# Reading Substitutions in a Minibinder Against a RelE/ParE Toxin

The target is a RelE/ParE family toxin from a type II toxin-antitoxin system of TACK group archaea. Its site combines an exposed strand edge with a neighboring helical face.

Target sequence: MPEHYRRRILELLLTLRENPVPAEYYDVRKLRGYTDIYRVRIGDIRVIYEILWKEREVDVLLVEWRRRAYR

Starting 75-residue binder: DDDDELMRLILRVFATDDDALVIAVEYRDEDGNVLKERSERKELSEYDPDDEDDRKRLFSIGIRFFEELLNEIYQ

Modelled complex:
């Protein structure tokens, strides 16, 4: 992952801390389903997060990307 | 793509049965193996999960762990 992508991801995480649906600055899509699951894309990187506020709360954020496979 | 491997970083914030709150970040390969992790345990009695500022503080711990693991991966 290039350095500028790392900075962009960290900026997104700081933004999500303050605003969980930052549609003004990011390509945010709500995924249809059982809970509030959102996706943000940054180039080839996908950030998928779920906002769950239940007793014994679970807050899950998944960042996925591809890197060159080892042979 | 057959030659590329899907990598994941996962941030979780959750409460345990013994009234702890755990903030964890895991770096996983495509098969789900945990290659690196950071975690911190907090007393749930010291944090109000309904308080927005407390939630932001816990998330900030997760962001720090995320940055630390990214730096380790790319050293």

The binder's first strand pairs with target D59 through R67, while its helix lies against target R6 through E18. Structures and binding effects here come from computation rather than experiment. Each candidate modifies the current lead, initially the starting design, and only improvements carry forward.

## V13I/A15R

Does V13I/A15R increase binding, decrease it, or leave it unchanged?

Prediction: It increases greatly, making this the current lead. Binder I13 keeps valine's backbone hydrogen bond to target D59, while binder positions 15 and 16 release target R56. These contacts do not explain the gain, and neither substitution is tested alone.

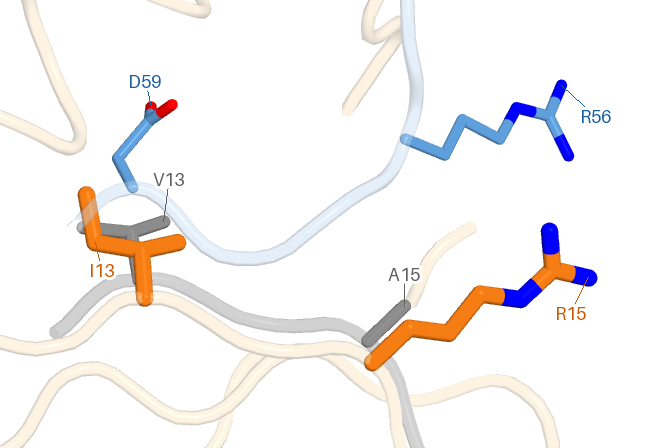
V13I/A15R, with old side chains gray, new ones orange, and target R56 and D59 blue. Only one of the repeated predictions is pictured each time, with dashes for its possible hydrogen bonds; a bond that most other predictions lack is treated as absent in the text.

## L6E/R8Q

If I introduce L6E/R8Q, what happens to binding?

Prediction: It falls sharply. Binder L6 rests against target E64, W65 and R66, whereas glutamate only grazes the last two. Binder Q8 lacks arginine's salt bridge to target E64. Two nearby backbone hydrogen bonds also vanish, suggesting that the strand frays.

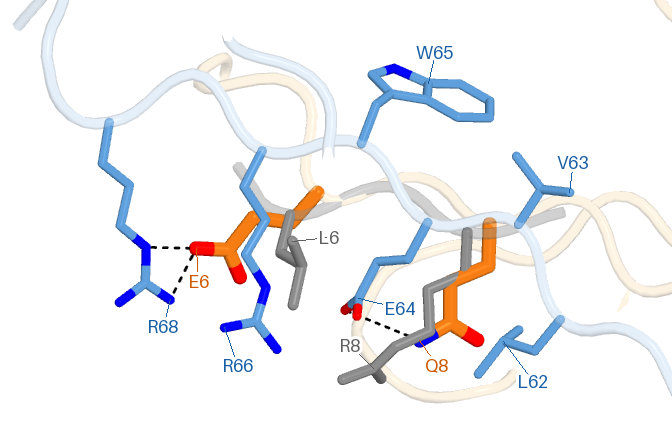
L6E/R8Q with target L62, E64, W65 and R66.

## I13L/L70Q

Is the binder worse than the current lead after I13L/L70Q?

Prediction: Yes, much worse. Binder I13 normally pairs with target D59, and binder L70, in the helix, leans on target R6. The candidate cannot be placed reliably, leaving the cause unclear.

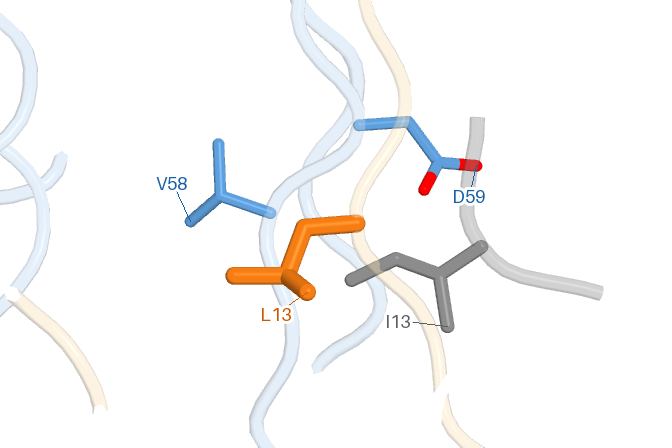
I13L with target V58 and D59.

## R8I/R12G

If the current lead acquires R8I/R12G, which way does binding move?

Prediction: Steeply downward, most likely. Binder position 8 keeps target L62 but loses E64, and binder G12 gives up arginine's packing against target V60. Glycine's flexibility may also loosen the strand.

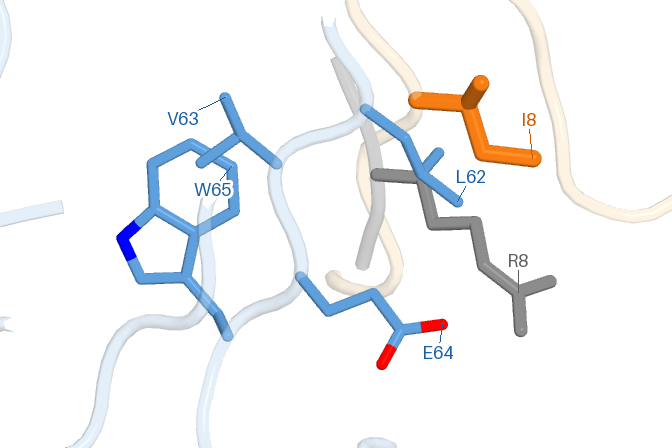
R8I with target L62 through W65.

## M7W/K56Q

Is binding increased, decreased, or unchanged by M7W/K56Q?

Prediction: Greatly decreased, with no dependable bound arrangement. In the current lead, binder M7 lies against target W65 and R67, and binder K56 forms a salt bridge with target E18. Tryptophan's bulk, the lost charge, or both could be responsible.

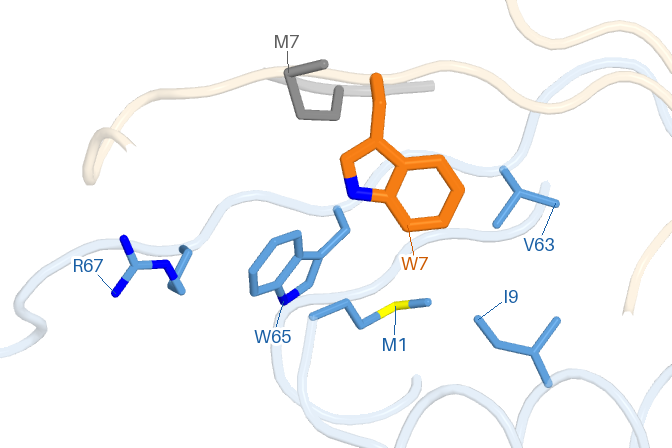
M7W with target M1, W65 and R67.

## L11I

Suppose I introduce L11I. How does binding respond?

Prediction: It increases, and L11I joins the current lead. Binder I11 retains the backbone hydrogen bond to target L61 and adds packing against it. Isoleucine branches close to the backbone, a shape that favors strands and probably fits this neighbor better.

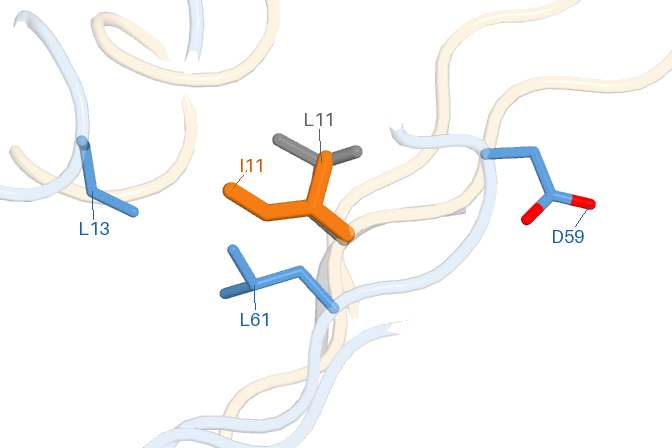
L11I with target L13, D59 and L61.

## E5Q/M7I

Does E5Q/M7I make a worse binder than the current lead?

Prediction: Yes, far worse. Binder position 5 loses its salt bridge and backbone hydrogen bond to target R67, and position 7 loses its backbone bond to target W65. Both new residues merely brush the target, suggesting that this end of the strand peels away.

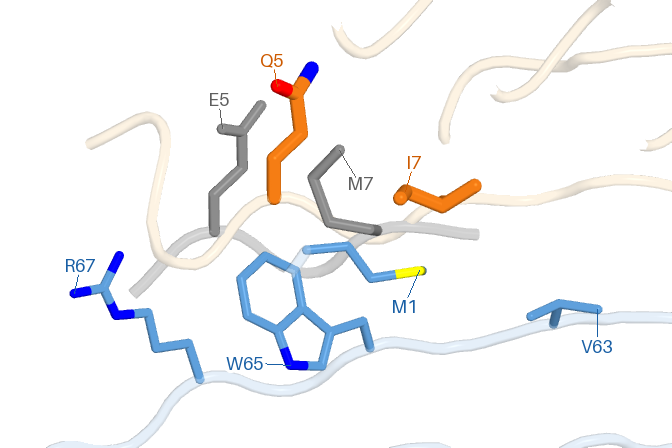
E5Q/M7I with target M1, V63, W65 and R67.

## E67D/L70N

Where would binding move if the current lead carried E67D/L70N?

Prediction: Probably far downward, and no reliable complex emerges. Binder E67 normally contacts target L10, while binder L70 sits among target M1, R6 and W65. Shorter polar side chains may cover this largely nonpolar surface poorly, and both are weaker helix formers.

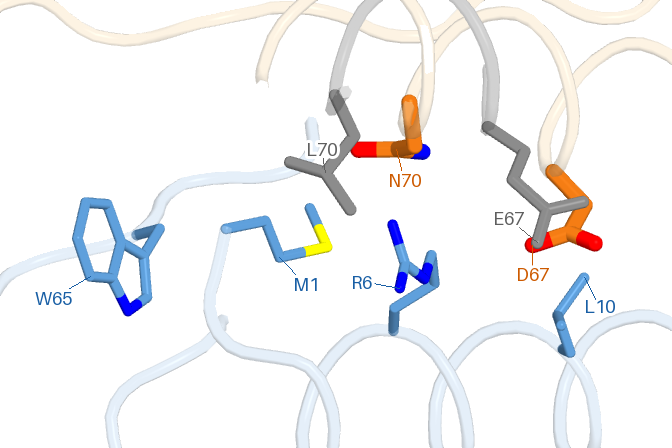
E67D/L70N with target M1, R6, L10 and W65.

## M7F/L70Y

Does M7F/L70Y raise binding, lower it, or leave it unchanged?

Prediction: It lowers binding substantially. Binder F7 keeps target W65 but loses R67. Binder Y70 gains a hydrogen bond to the backbone of target P2 but loses M1, and other helix contacts disappear. The larger rings may displace the helix.

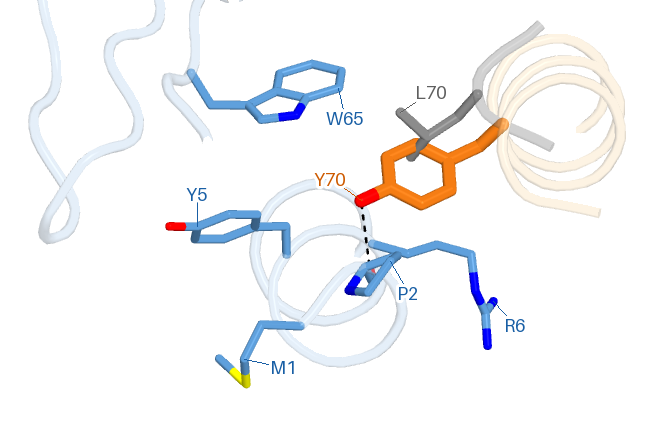
L70Y with target M1, P2, R6 and W65.

## P49I/K56H

What happens to binding if I introduce P49I/K56H?

Prediction: It drops steeply, and the binder's placement becomes uncertain. Binder P49, in a loop, only skims target W53, whereas binder K56 engages target R17 and E18. Mostly uncharged histidine probably forfeits the E18 salt bridge, though replacing proline could also disturb the loop.

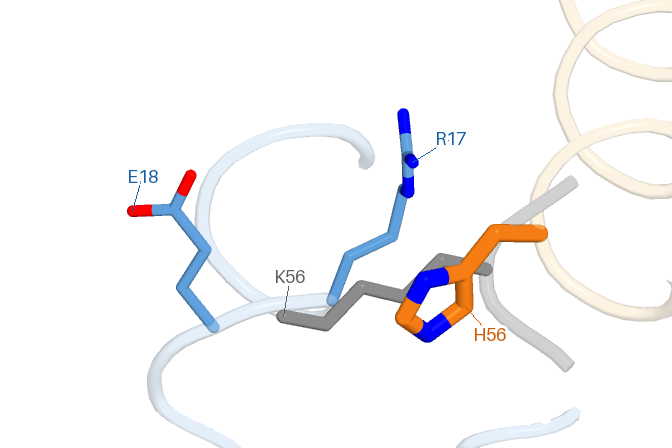
K56H with target R17 and E18.

## R55Q/L70V

With R55Q/L70V, is the candidate worse than the current lead?

Prediction: Yes, by a wide margin, and its contacts cannot be read reliably. Glutamine removes the charge that binder R55 pairs with target E57. Valine may be too short to fill binder L70's place against target M1, R6 and W65.

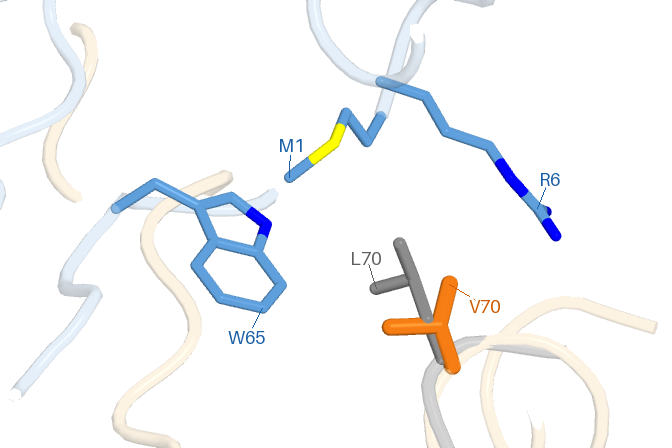
L70V laid onto the earlier design's pose, with target M1, R6 and W65.

## D1M/D2E

Were the current lead to acquire D1M/D2E, which way would binding go?

Prediction: Probably nowhere, so the current lead stands. These binder loop positions make no lasting target contact before or after, which plausibly explains their tolerance.

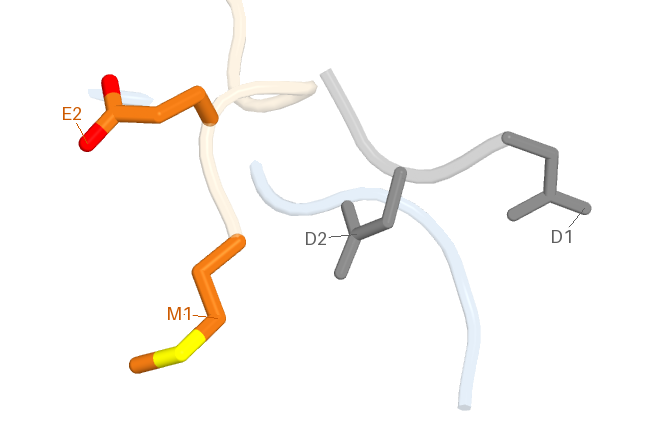
D1M/D2E, with the old binder laid onto the new pose and no target residue close enough to draw.

## F66Q

How would you classify binding after F66Q: increased, decreased, or unchanged?

Prediction: Greatly decreased, with no trustworthy bound structure. Binder F66 reaches target I9 and L13 on the helix and V63 on the strand. Polar glutamine presumably cannot replace a ring spanning this hydrophobic patch, and here the loss belongs to one substitution.

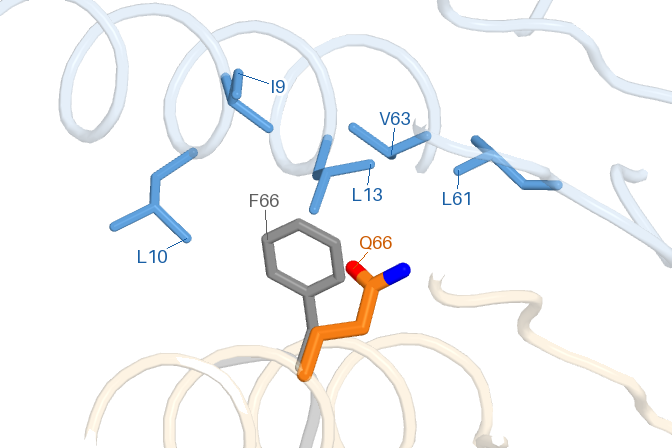
F66Q laid onto the earlier design's pose, with target I9, L10, L13, L61 and V63.

## M7H/I11L

Suppose I make M7H/I11L. What happens to binding?

Prediction: It decreases sharply. Binder H7 keeps methionine's contacts with target W65 and R67, but binder L11 loses the packing against target L61. Undoing the earlier L11I gain probably contributes, although histidine may add its own cost.

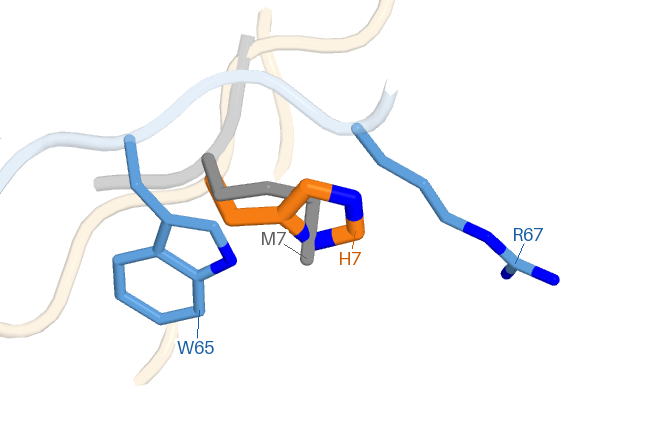
M7H with target W65 and R67.

## L9I/L21A

Does L9I/L21A leave the binder worse than the current lead?

Prediction: No, it binds better and becomes the current lead. Binder I9 preserves leucine's backbone bond to target V63 and packing against W65. On the binder's second strand, A21 gives up contact with target W53. Isoleucine's strand preference may help, but the contacts neither explain the gain nor separate the substitutions.

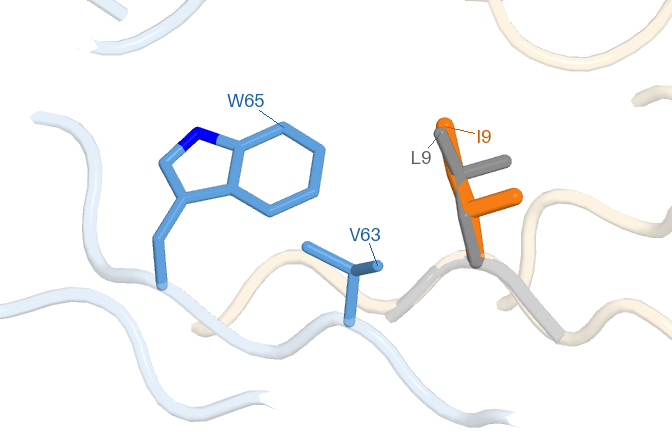
L9I with target V63 and W65.

## M7Q/R8Y

If the current lead takes on M7Q/R8Y, where does binding move?

Prediction: It most likely stays about flat, so neither substitution is kept. Binder Q7 preserves methionine's contacts with target W65 and R67, perhaps because it is similarly slender and flexible. Binder Y8 still lies against target L62 and E64, suggesting that arginine's salt bridge is dispensable in this pairing.

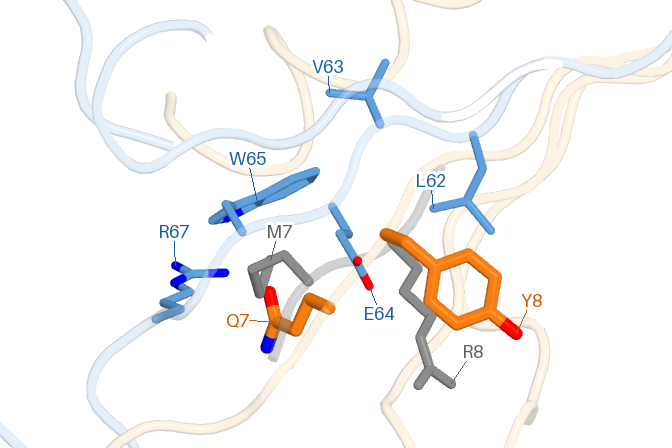
M7Q/R8Y with target L62, E64, W65 and R67.

## The resulting design

The best design carries L9I/L11I/V13I/A15R/L21A. It is predicted to bind far better than the start, through a confidently modelled interface.

Final sequence: DDDDELMRIIIRIFRTDDDAAVIAVEYRDEDGNVLKERSERKELSEYDPDDEDDRKRLFSIGIRFFEELLNEIYQ

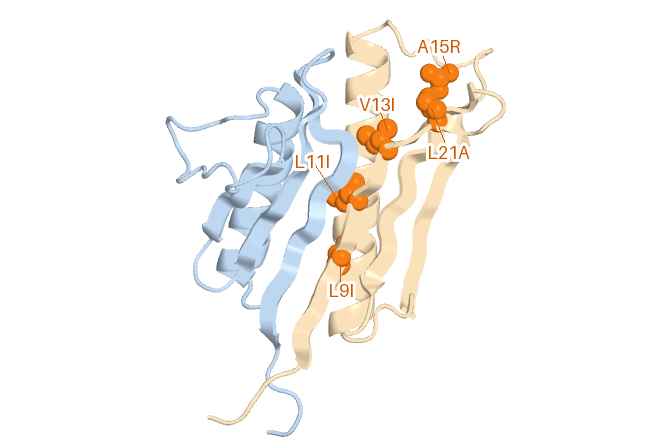
The final complex, with the target pale blue, the binder pale orange, and side chains that differ from the start as orange spheres.

## What this target wants

The predictions favor a binder strand whose positions 5, 7, 9, 11 and 13 pair with the target's backbone. Isoleucine suits 9, 11 and 13, although only its benefit at 11 is isolated. Binder position 7 appears to prefer a flexible, unbranched side chain, and position 8 one that reaches both target L62 and E64.

On the binder helix, they favor hydrophobic F66 against target I9, L13 and V63, leucine at 70, and positive charges at 55 and 56 facing target E57 and E18, respectively.

Glutamine at binder position 66 is the clearest thing to avoid. The predictions also disfavor glutamate at 6, rings or branching at 7, glycine at 12, losing those helix charges, and polar, smaller or aromatic replacements at 70, though each of these warnings rests on paired substitutions.